Biochemist: The target is a DUF6590 domain-containing protein from Pleosporineae: MARIFMTPWTEPGGSSGDPFTKTARFVVVKPGHSFSVCLRISTYSGQATTKPGVAAHQHAAIILQGSQVVLHEKGERLSKQPIEIKVEEADIDVSAMSRINFAKPYTVEHNVKVRRIGRVVGDSVKRLERYFAESLGFTKLPSESP

The starting design is an antibody Fv: VH: EVQLQQSGPELVQPGASVKISCKTSGYTFTYIDIHWVKQSHGKSLEWIGGIDPYDSKASYKQSFKDKATLTVDKSSSTAYMELNSLTSEDSAVYYCATSGFDYWGQGTLVTVSA VL: DILLTQSPAILSVSPGERVSFSCRASQSVAHELHWFQQRINGSPRLLIEFAKIRESGIPSRFSGSGSGTDFTLTINSVESEDIADYYCQQTAFKEKTFGSGTKLEIK

The predicted pose of the binder on its target:
């Protein structure tokens, strides 16, 4: 089951040189012994995939189970089917502009402190795996994973 | 070695109920939804519904909402489907399957005698 | 309600021939179309998932193609063990739907 969590995440600083930390949301797509491969959920500051430089075809909407996709009013088009989730912790909000990026995986070490959000559910578990494998150029993930 | 083992065939009278079991092994039961599928003799497959064993929430095809009830028992890694108010139209083979439909039970024949 | 129409109902071919199975959806299911084989007295067996991804252990003579509403399963060179019923299924919507089926016969 693909778990969803959030953690402080440090980004490189711009021209100032100072790194900065923001809360990032992740979906586990390949668990490992000391780290997991994850995909990031972002609203792109509420712009979804209409933000300049964001490739909409690399993304799917994140929606609460039973909800409908809400496209950004500036003509957003999404070719991927949505990824349904359940939120399993109190006081966590999931924006309708939430998008998962299949083209930019992250490694998250298991010694990193995280806060659980929930999980990907239903048919979206297989959909998540398929879209990630395709973004890497595989038909399926290598058999070394469960 | 994921396996779904269903309960044996049932011969029942009209108006009765039947409860079919689907015992799973080879994976973590609460991680994957269980679906149920009907196949009448010589006919195609018909999805009945599915259940999330983590929270026991089920969803149903509209035509089966008043016919079928899906439940789970986490302690035995077993899913159940109860069919009520049986008629001859309910005579079929019933399958359980994991979400993704990559693993299927062997099927349970239900025969409703007229 | 999504209707999946499979054609033809029966395919009769000789061993070694190329055969194609058609599945048409009443509305778009994107790539969420899957193919199953069911031999006599057997459970359905997943062959192809997500239109074109072959399940582990399925021979390479099986392939799938299509997206949206029109999908094809192809057996490049039919073997006698391929005698079975073939079904398509969509999972794009909450209610899952199976097609009407195509019976493959060997002449």
């Amino acid at each position: 089951m693909a778990r969803i969590f959030m953690t402080p995440w440090t980004e490189p600083g711009g021209s100032s040189g100072d790194p900065f930390t923001k809360t990032a949301r992740f979906v586990v797509v390949k668990p490992g012994h000391s780290f997991s491969v994850c995909l990031r959920i972002s609203t792109y500051s509420g712009q979804a995939t209409t933000k300049p430089g964001v490739a909409a075809h690399q993304h799917a909407a994140i929606i609460l189970q039973g909800s409908q996709v809400v496209l950004h009013e500036k003509g957003e088009r999404l070719s991927k089917q949505p990824i349904e989730i359940k939120v399993e912790e109190a006081d966590i909000d999931v924006s309708a502009m939430s998008r998962i990026n299949f083209a930019k995986p992250y490694t998250v070490e298991h010694n990193v402190k995280v806060r659980r959000i929930g999980r990907v559910v239903g048919d979206s578990v297989k959909r998540l795996e398929r879209y990630f494998a395709e973004s890497l150029g595989f038909t399926k993930l290598p058999s070394e994973s469960p | 070695e994921v396996q779904l083992q269903q309960s044996g065939p049932e011969l029942v009278q009209p108006g009765a109920s039947v409860k079919i079991s689907c015992k799973t092994s080879g994976y973590t039961f609460t991680y994957i939804d269980i679906h149920w599928v009907k196949q009448s003799h010589g006919k195609s497959l018909e999805w009945i519904g599915g259940i999330d064993p983590y929270d026991s929430k089920a969803s149903y095809k509209q035509s089966f909402k008043d016919k079928a009830t899906l439940t789970v028992d986490k302690s035995s890694s077993t899913a159940y489907m109860e069919l009520n108010s049986l008629t001859s139209e309910d005579s079929a083979v019933y399958y359980c399957a994991t979400s993704g439909f990559d693993y299927w039970g062997q099927g349970t024949l239900v025969t409703v005698s007229a | 309600d999504i209707l999946l129409t499979q054609s033809p109902a029966i395919l009769s071919v000789s061993p070694g021939e190329r055969v194609s199975f058609s599945c048409r959806a009443s509305q778009s299911v994107a790539h969420e179309l899957h193919w199953f084989q069911q031999r006599i007295n057997g459970s359905p067996r997943l062959l192809i998932e997500f239109a074109k991804i072959r399940e582990s252990g399925i021979p390479s003579r099986f392939s799938g193609s299509g997206s949206g509403t029109d999908f094809t399963l192809t057996i490049n060179s039919v073997e006698s063990e391929d005698i079975a019923d073939y079904y398509c299924q969509q999972t794009a919507f909450k209610e899952k739907t199976f097609g009407s089926g195509t019976k493959l016969e060997i002449k």

Numbering each chain sequentially, how does the antibody sit?

Structural biologist: None of these antibodies has been made or tested; their structures and binding effects are predictions. The site is mostly basic. Heavy-chain Asp52 and Asp55 form salt bridges with target Lys86, on a strand. On the target's helical surface, Lys126 pairs with heavy-chain Asp102, Arg127 with light-chain Glu32, and Asp123 with light-chain Lys96.

Biochemist: What does mutating light-chain phenylalanine 50 to tyrosine, in CDR-L2, do?

Structural biologist: Predicted affinity is much lower than for the starting design. Phe50 lies against target Lys126 and Arg130, whereas the mutant has no reliable binding arrangement. The added hydroxyl may not fit there.

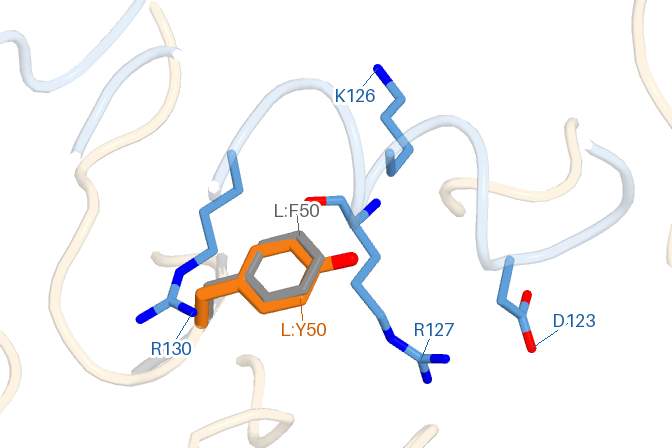
Light-chain phenylalanine 50 (gray) to tyrosine (orange), overlaid on the earlier pose, with target Asp123, Lys126, Arg127 and Arg130 (blue). In every panel, a dashed line is a polar contact in that particular model; the text goes by what most predictions agree on, which may be fewer bonds.

Biochemist: And heavy-chain serine 99 to histidine, in CDR-H3?

Structural biologist: That mutant also has far lower predicted affinity. Serine just grazes target Gly122, Asp123 and Lys126; with histidine, the antibody's placement is uncertain. A ring is probably too bulky.

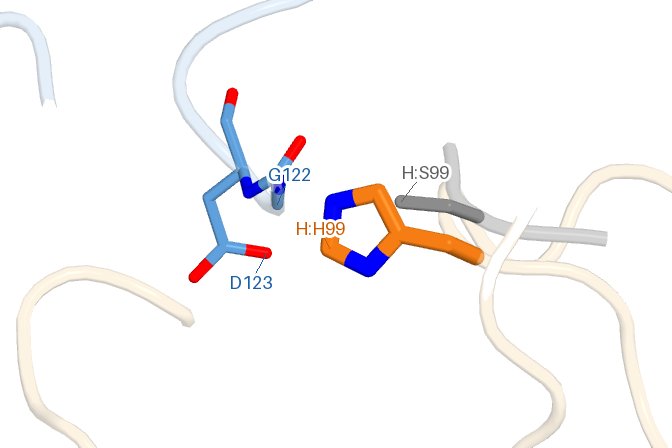
Heavy-chain serine 99 to histidine, with target Gly122 and Asp123.

Biochemist: What about light-chain phenylalanine 50 to glutamate?

Structural biologist: Predicted affinity is much lower, and no convincing complex emerges. An acid could in principle pair with target Lys126 or Arg130, but their long hydrocarbon stems seem to prefer a nonpolar ring, which would also fit the tyrosine result.

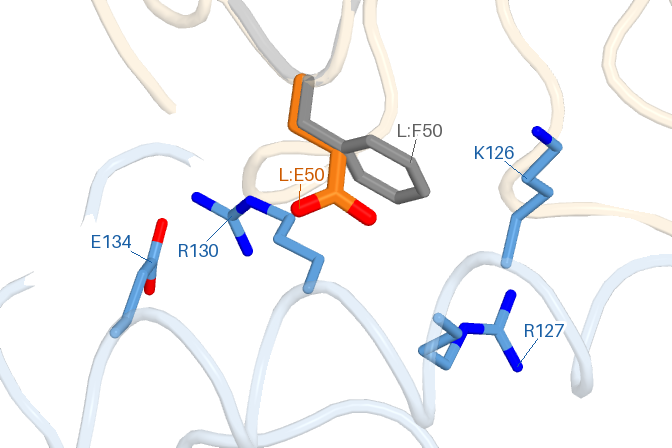
Light-chain phenylalanine 50 to glutamate, overlaid on the earlier pose, with target Lys126, Arg127, Arg130 and Glu134.

Biochemist: How does light-chain histidine 31 to tyrosine, in CDR-L1, fare?

Structural biologist: It lowers predicted affinity sharply. Histidine brushes target Arg130, and the mutant cannot be placed reliably. The larger ring may crowd the helix.

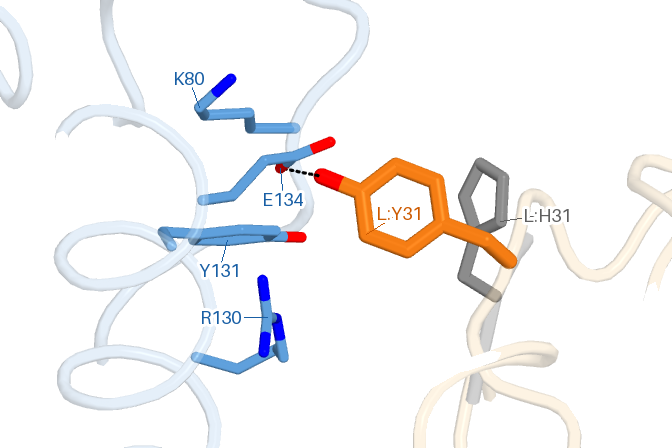
Light-chain histidine 31 to tyrosine, with target Lys80, Arg130, Tyr131 and Glu134.

Biochemist: And heavy-chain aspartate 102 to glutamate, in CDR-H3?

Structural biologist: Predicted affinity is far lower. Aspartate forms a salt bridge with target Lys126, while glutamate leaves the binding mode unclear. The charge is unchanged, so the pairing presumably depends on side-chain length.

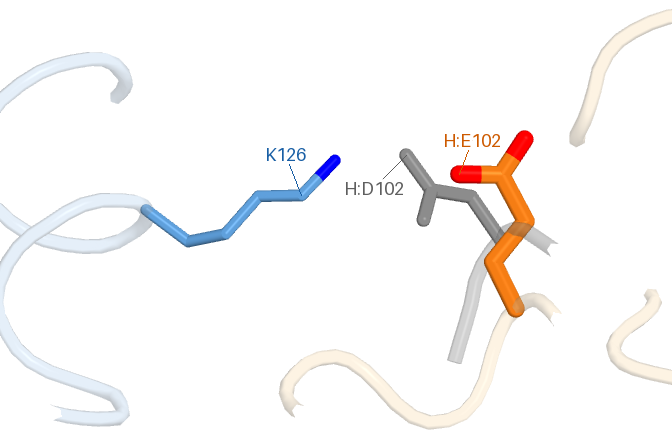
Heavy-chain aspartate 102 to glutamate, with target Lys126.

Biochemist: What happens with heavy-chain tyrosine 54 to glutamate, in CDR-H2?

Structural biologist: Predicted affinity is about the same, so the starting design stays. Tyrosine rests against target Glu88 and Arg119; glutamate keeps only the arginine contact. Charge attraction may offset the lost packing, though no salt bridge appears.

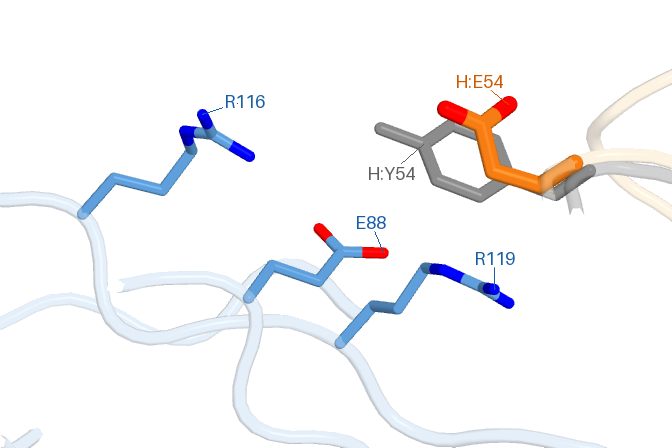
Heavy-chain tyrosine 54 to glutamate, with target Glu88, Arg116 and Arg119.

Biochemist: And light-chain histidine 31 to aspartate?

Structural biologist: Predicted affinity is higher, making this the best design so far. A glancing contact with target Arg130 becomes a salt bridge. That apparently outweighs the like charge of nearby target Glu134 and the loss of light-chain Ile53's packing against that arginine. A short acid seems to fit where tyrosine does not.

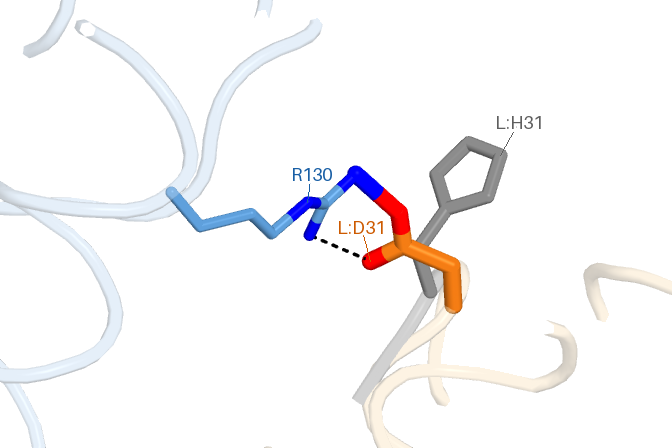
Light-chain histidine 31 to aspartate, with target Arg130.

Biochemist: Keeping that mutation, what about heavy-chain serine 99 to tyrosine?

Structural biologist: The mutant's predicted affinity is much lower. Serine's faint contacts with target Gly122, Asp123 and Lys126 give way to an uncertain complex. As with histidine, there seems to be too little room for a ring.

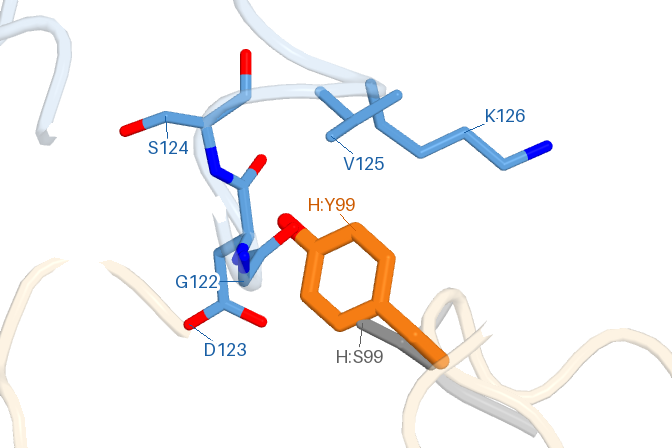
Heavy-chain serine 99 to tyrosine, overlaid on the earlier pose, with target Gly122 through Lys126.

Biochemist: How about heavy-chain lysine 57 to glutamine, in CDR-H2?

Structural biologist: This gives higher predicted affinity and becomes the best design so far. The lysine hardly contacts target Lys86, whereas glutamine hydrogen-bonds to it. Removing a positive charge beside another probably helps too.

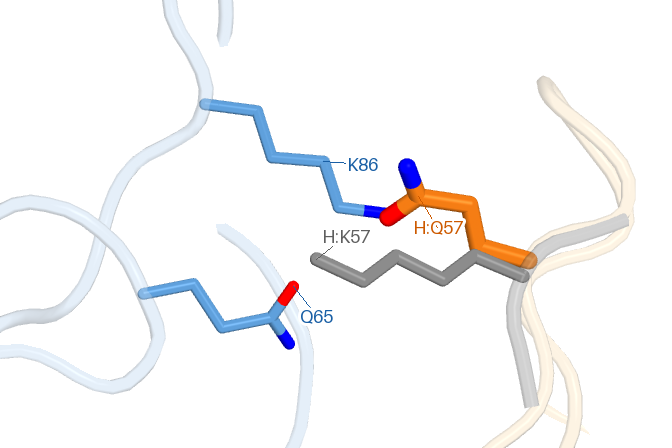
Heavy-chain lysine 57 to glutamine, with target Gln65 and Lys86.

Biochemist: With both mutations retained, what does light-chain lysine 96 to asparagine, in CDR-L3, do?

Structural biologist: Predicted affinity ends up far lower. The salt bridge to target Asp123 dwindles to a marginal contact. Heavy-chain Ser99 gains a hydrogen bond to that aspartate, but it apparently cannot replace the charge pair.

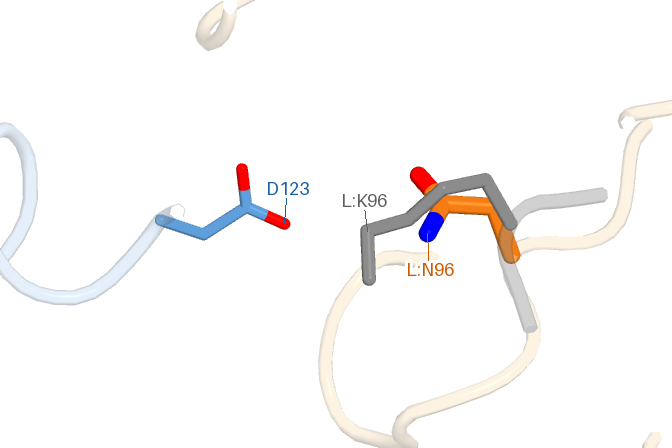
Light-chain lysine 96 to asparagine, with target Asp123.

Biochemist: And heavy-chain histidine 35 to asparagine, in CDR-H1?

Structural biologist: Predicted affinity is essentially unchanged, and histidine stays. It only skims target Asp123, and asparagine makes no lasting target contact, suggesting that this touch contributes little.

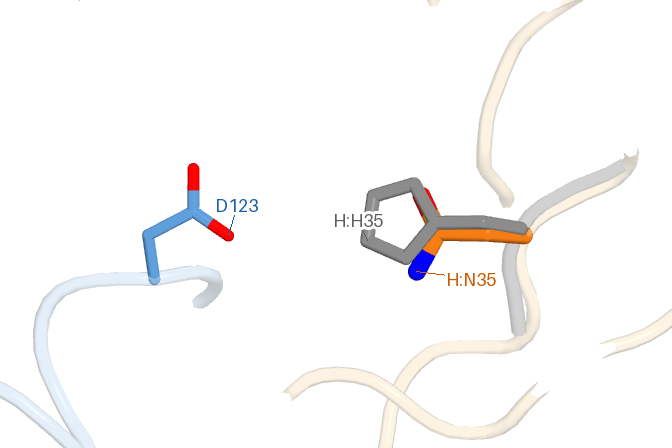
Heavy-chain histidine 35 to asparagine, with target Asp123.

Biochemist: In the same loop, what about heavy-chain aspartate 33 to serine?

Structural biologist: Here predicted affinity is much lower. Aspartate scarcely meets target Gly122, yet the mutant has no dependable placement. The contacts do not explain so large a loss.

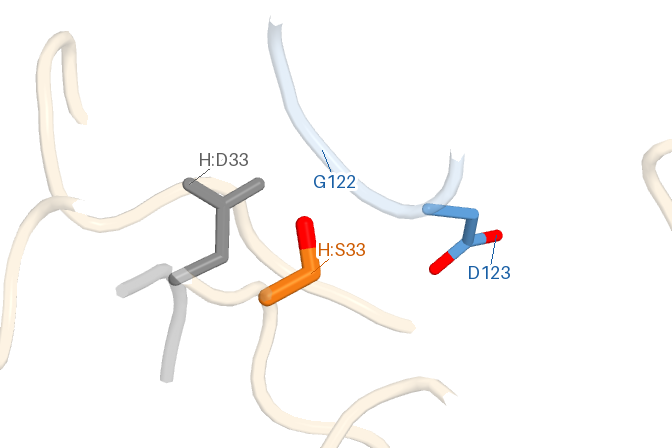
Heavy-chain aspartate 33 to serine, with target Gly122 and Asp123.

Biochemist: How does light-chain lysine 96 to arginine compare?

Structural biologist: Its predicted affinity is lower than that of the best design so far. Both residues form a salt bridge with target Asp123, so the contacts leave the difference unexplained. Given the larger loss with asparagine, charge seems to matter most, with lysine's slimmer tip perhaps fitting better.

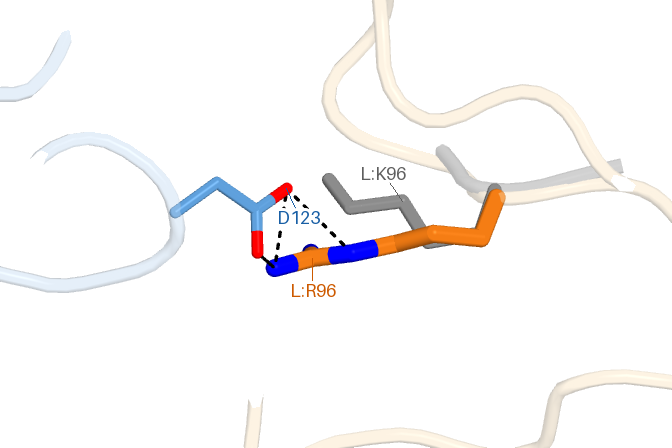
Light-chain lysine 96 to arginine, with target Asp123.

Biochemist: And light-chain alanine 92 to leucine, in CDR-L3?

Structural biologist: Predicted affinity is higher, and the mutation is kept. Alanine has no consistent target contact, while leucine reaches Gln81 in a target loop. Packing against it probably buries additional surface.

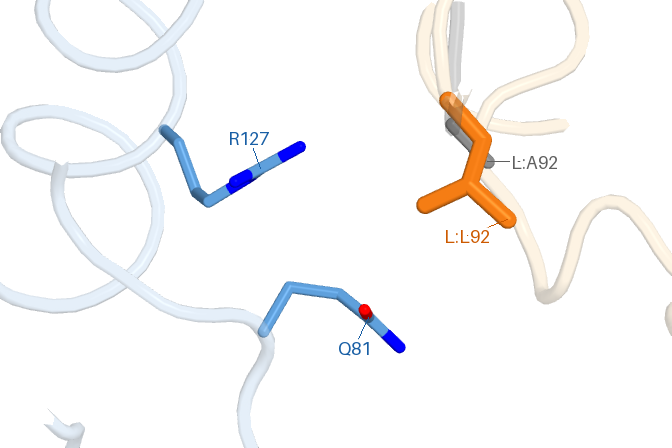
Light-chain alanine 92 to leucine, with target Gln81 and Arg127.

Biochemist: Which design comes out best overall?

Structural biologist: The one combining light-chain Asp31 and Leu92 with heavy-chain Gln57: VH: EVQLQQSGPELVQPGASVKISCKTSGYTFTYIDIHWVKQSHGKSLEWIGGIDPYDSQASYKQSFKDKATLTVDKSSSTAYMELNSLTSEDSAVYYCATSGFDYWGQGTLVTVSA VL: DILLTQSPAILSVSPGERVSFSCRASQSVADELHWFQQRINGSPRLLIEFAKIRESGIPSRFSGSGSGTDFTLTINSVESEDIADYYCQQTLFKEKTFGSGTKLEIK

Its predicted affinity is much higher than the starting design's, and its interface is modelled with confidence.

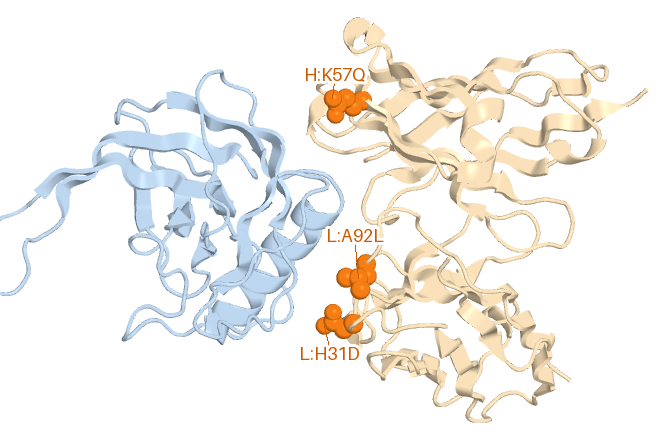
The final complex, with the target pale blue, the antibody pale orange and the mutated side chains as orange spheres.

Biochemist: So what does this target want from a binder?

Structural biologist: The predictions favor acids facing its basic residues: heavy-chain Asp52 and Asp55 at target Lys86 and Arg119, heavy-chain Asp102 at target Lys126, and light-chain Asp31 and Glu32 at target Arg130 and Arg127, respectively. They also favor neutral, polar heavy-chain Gln57 beside target Lys86, and light-chain Lys96 opposite target Asp123.

For packing, they favor light-chain Phe50's plain ring against target Lys126 and Arg130, and nonpolar light-chain Leu92 against target Gln81. Heavy-chain Tyr31 meets target Met1 and Arg3, and heavy-chain Tyr54 meets target Glu88, Arg116 and Arg119, though glutamate is tolerated there.

They disfavor rings at heavy-chain 99, tyrosine at light-chain 31, tyrosine or glutamate at light-chain 50, serine at heavy-chain 33 and asparagine at light-chain 96. Matching charge is not enough: glutamate at heavy-chain 102 and arginine at light-chain 96 both preserve it, yet lower predicted affinity.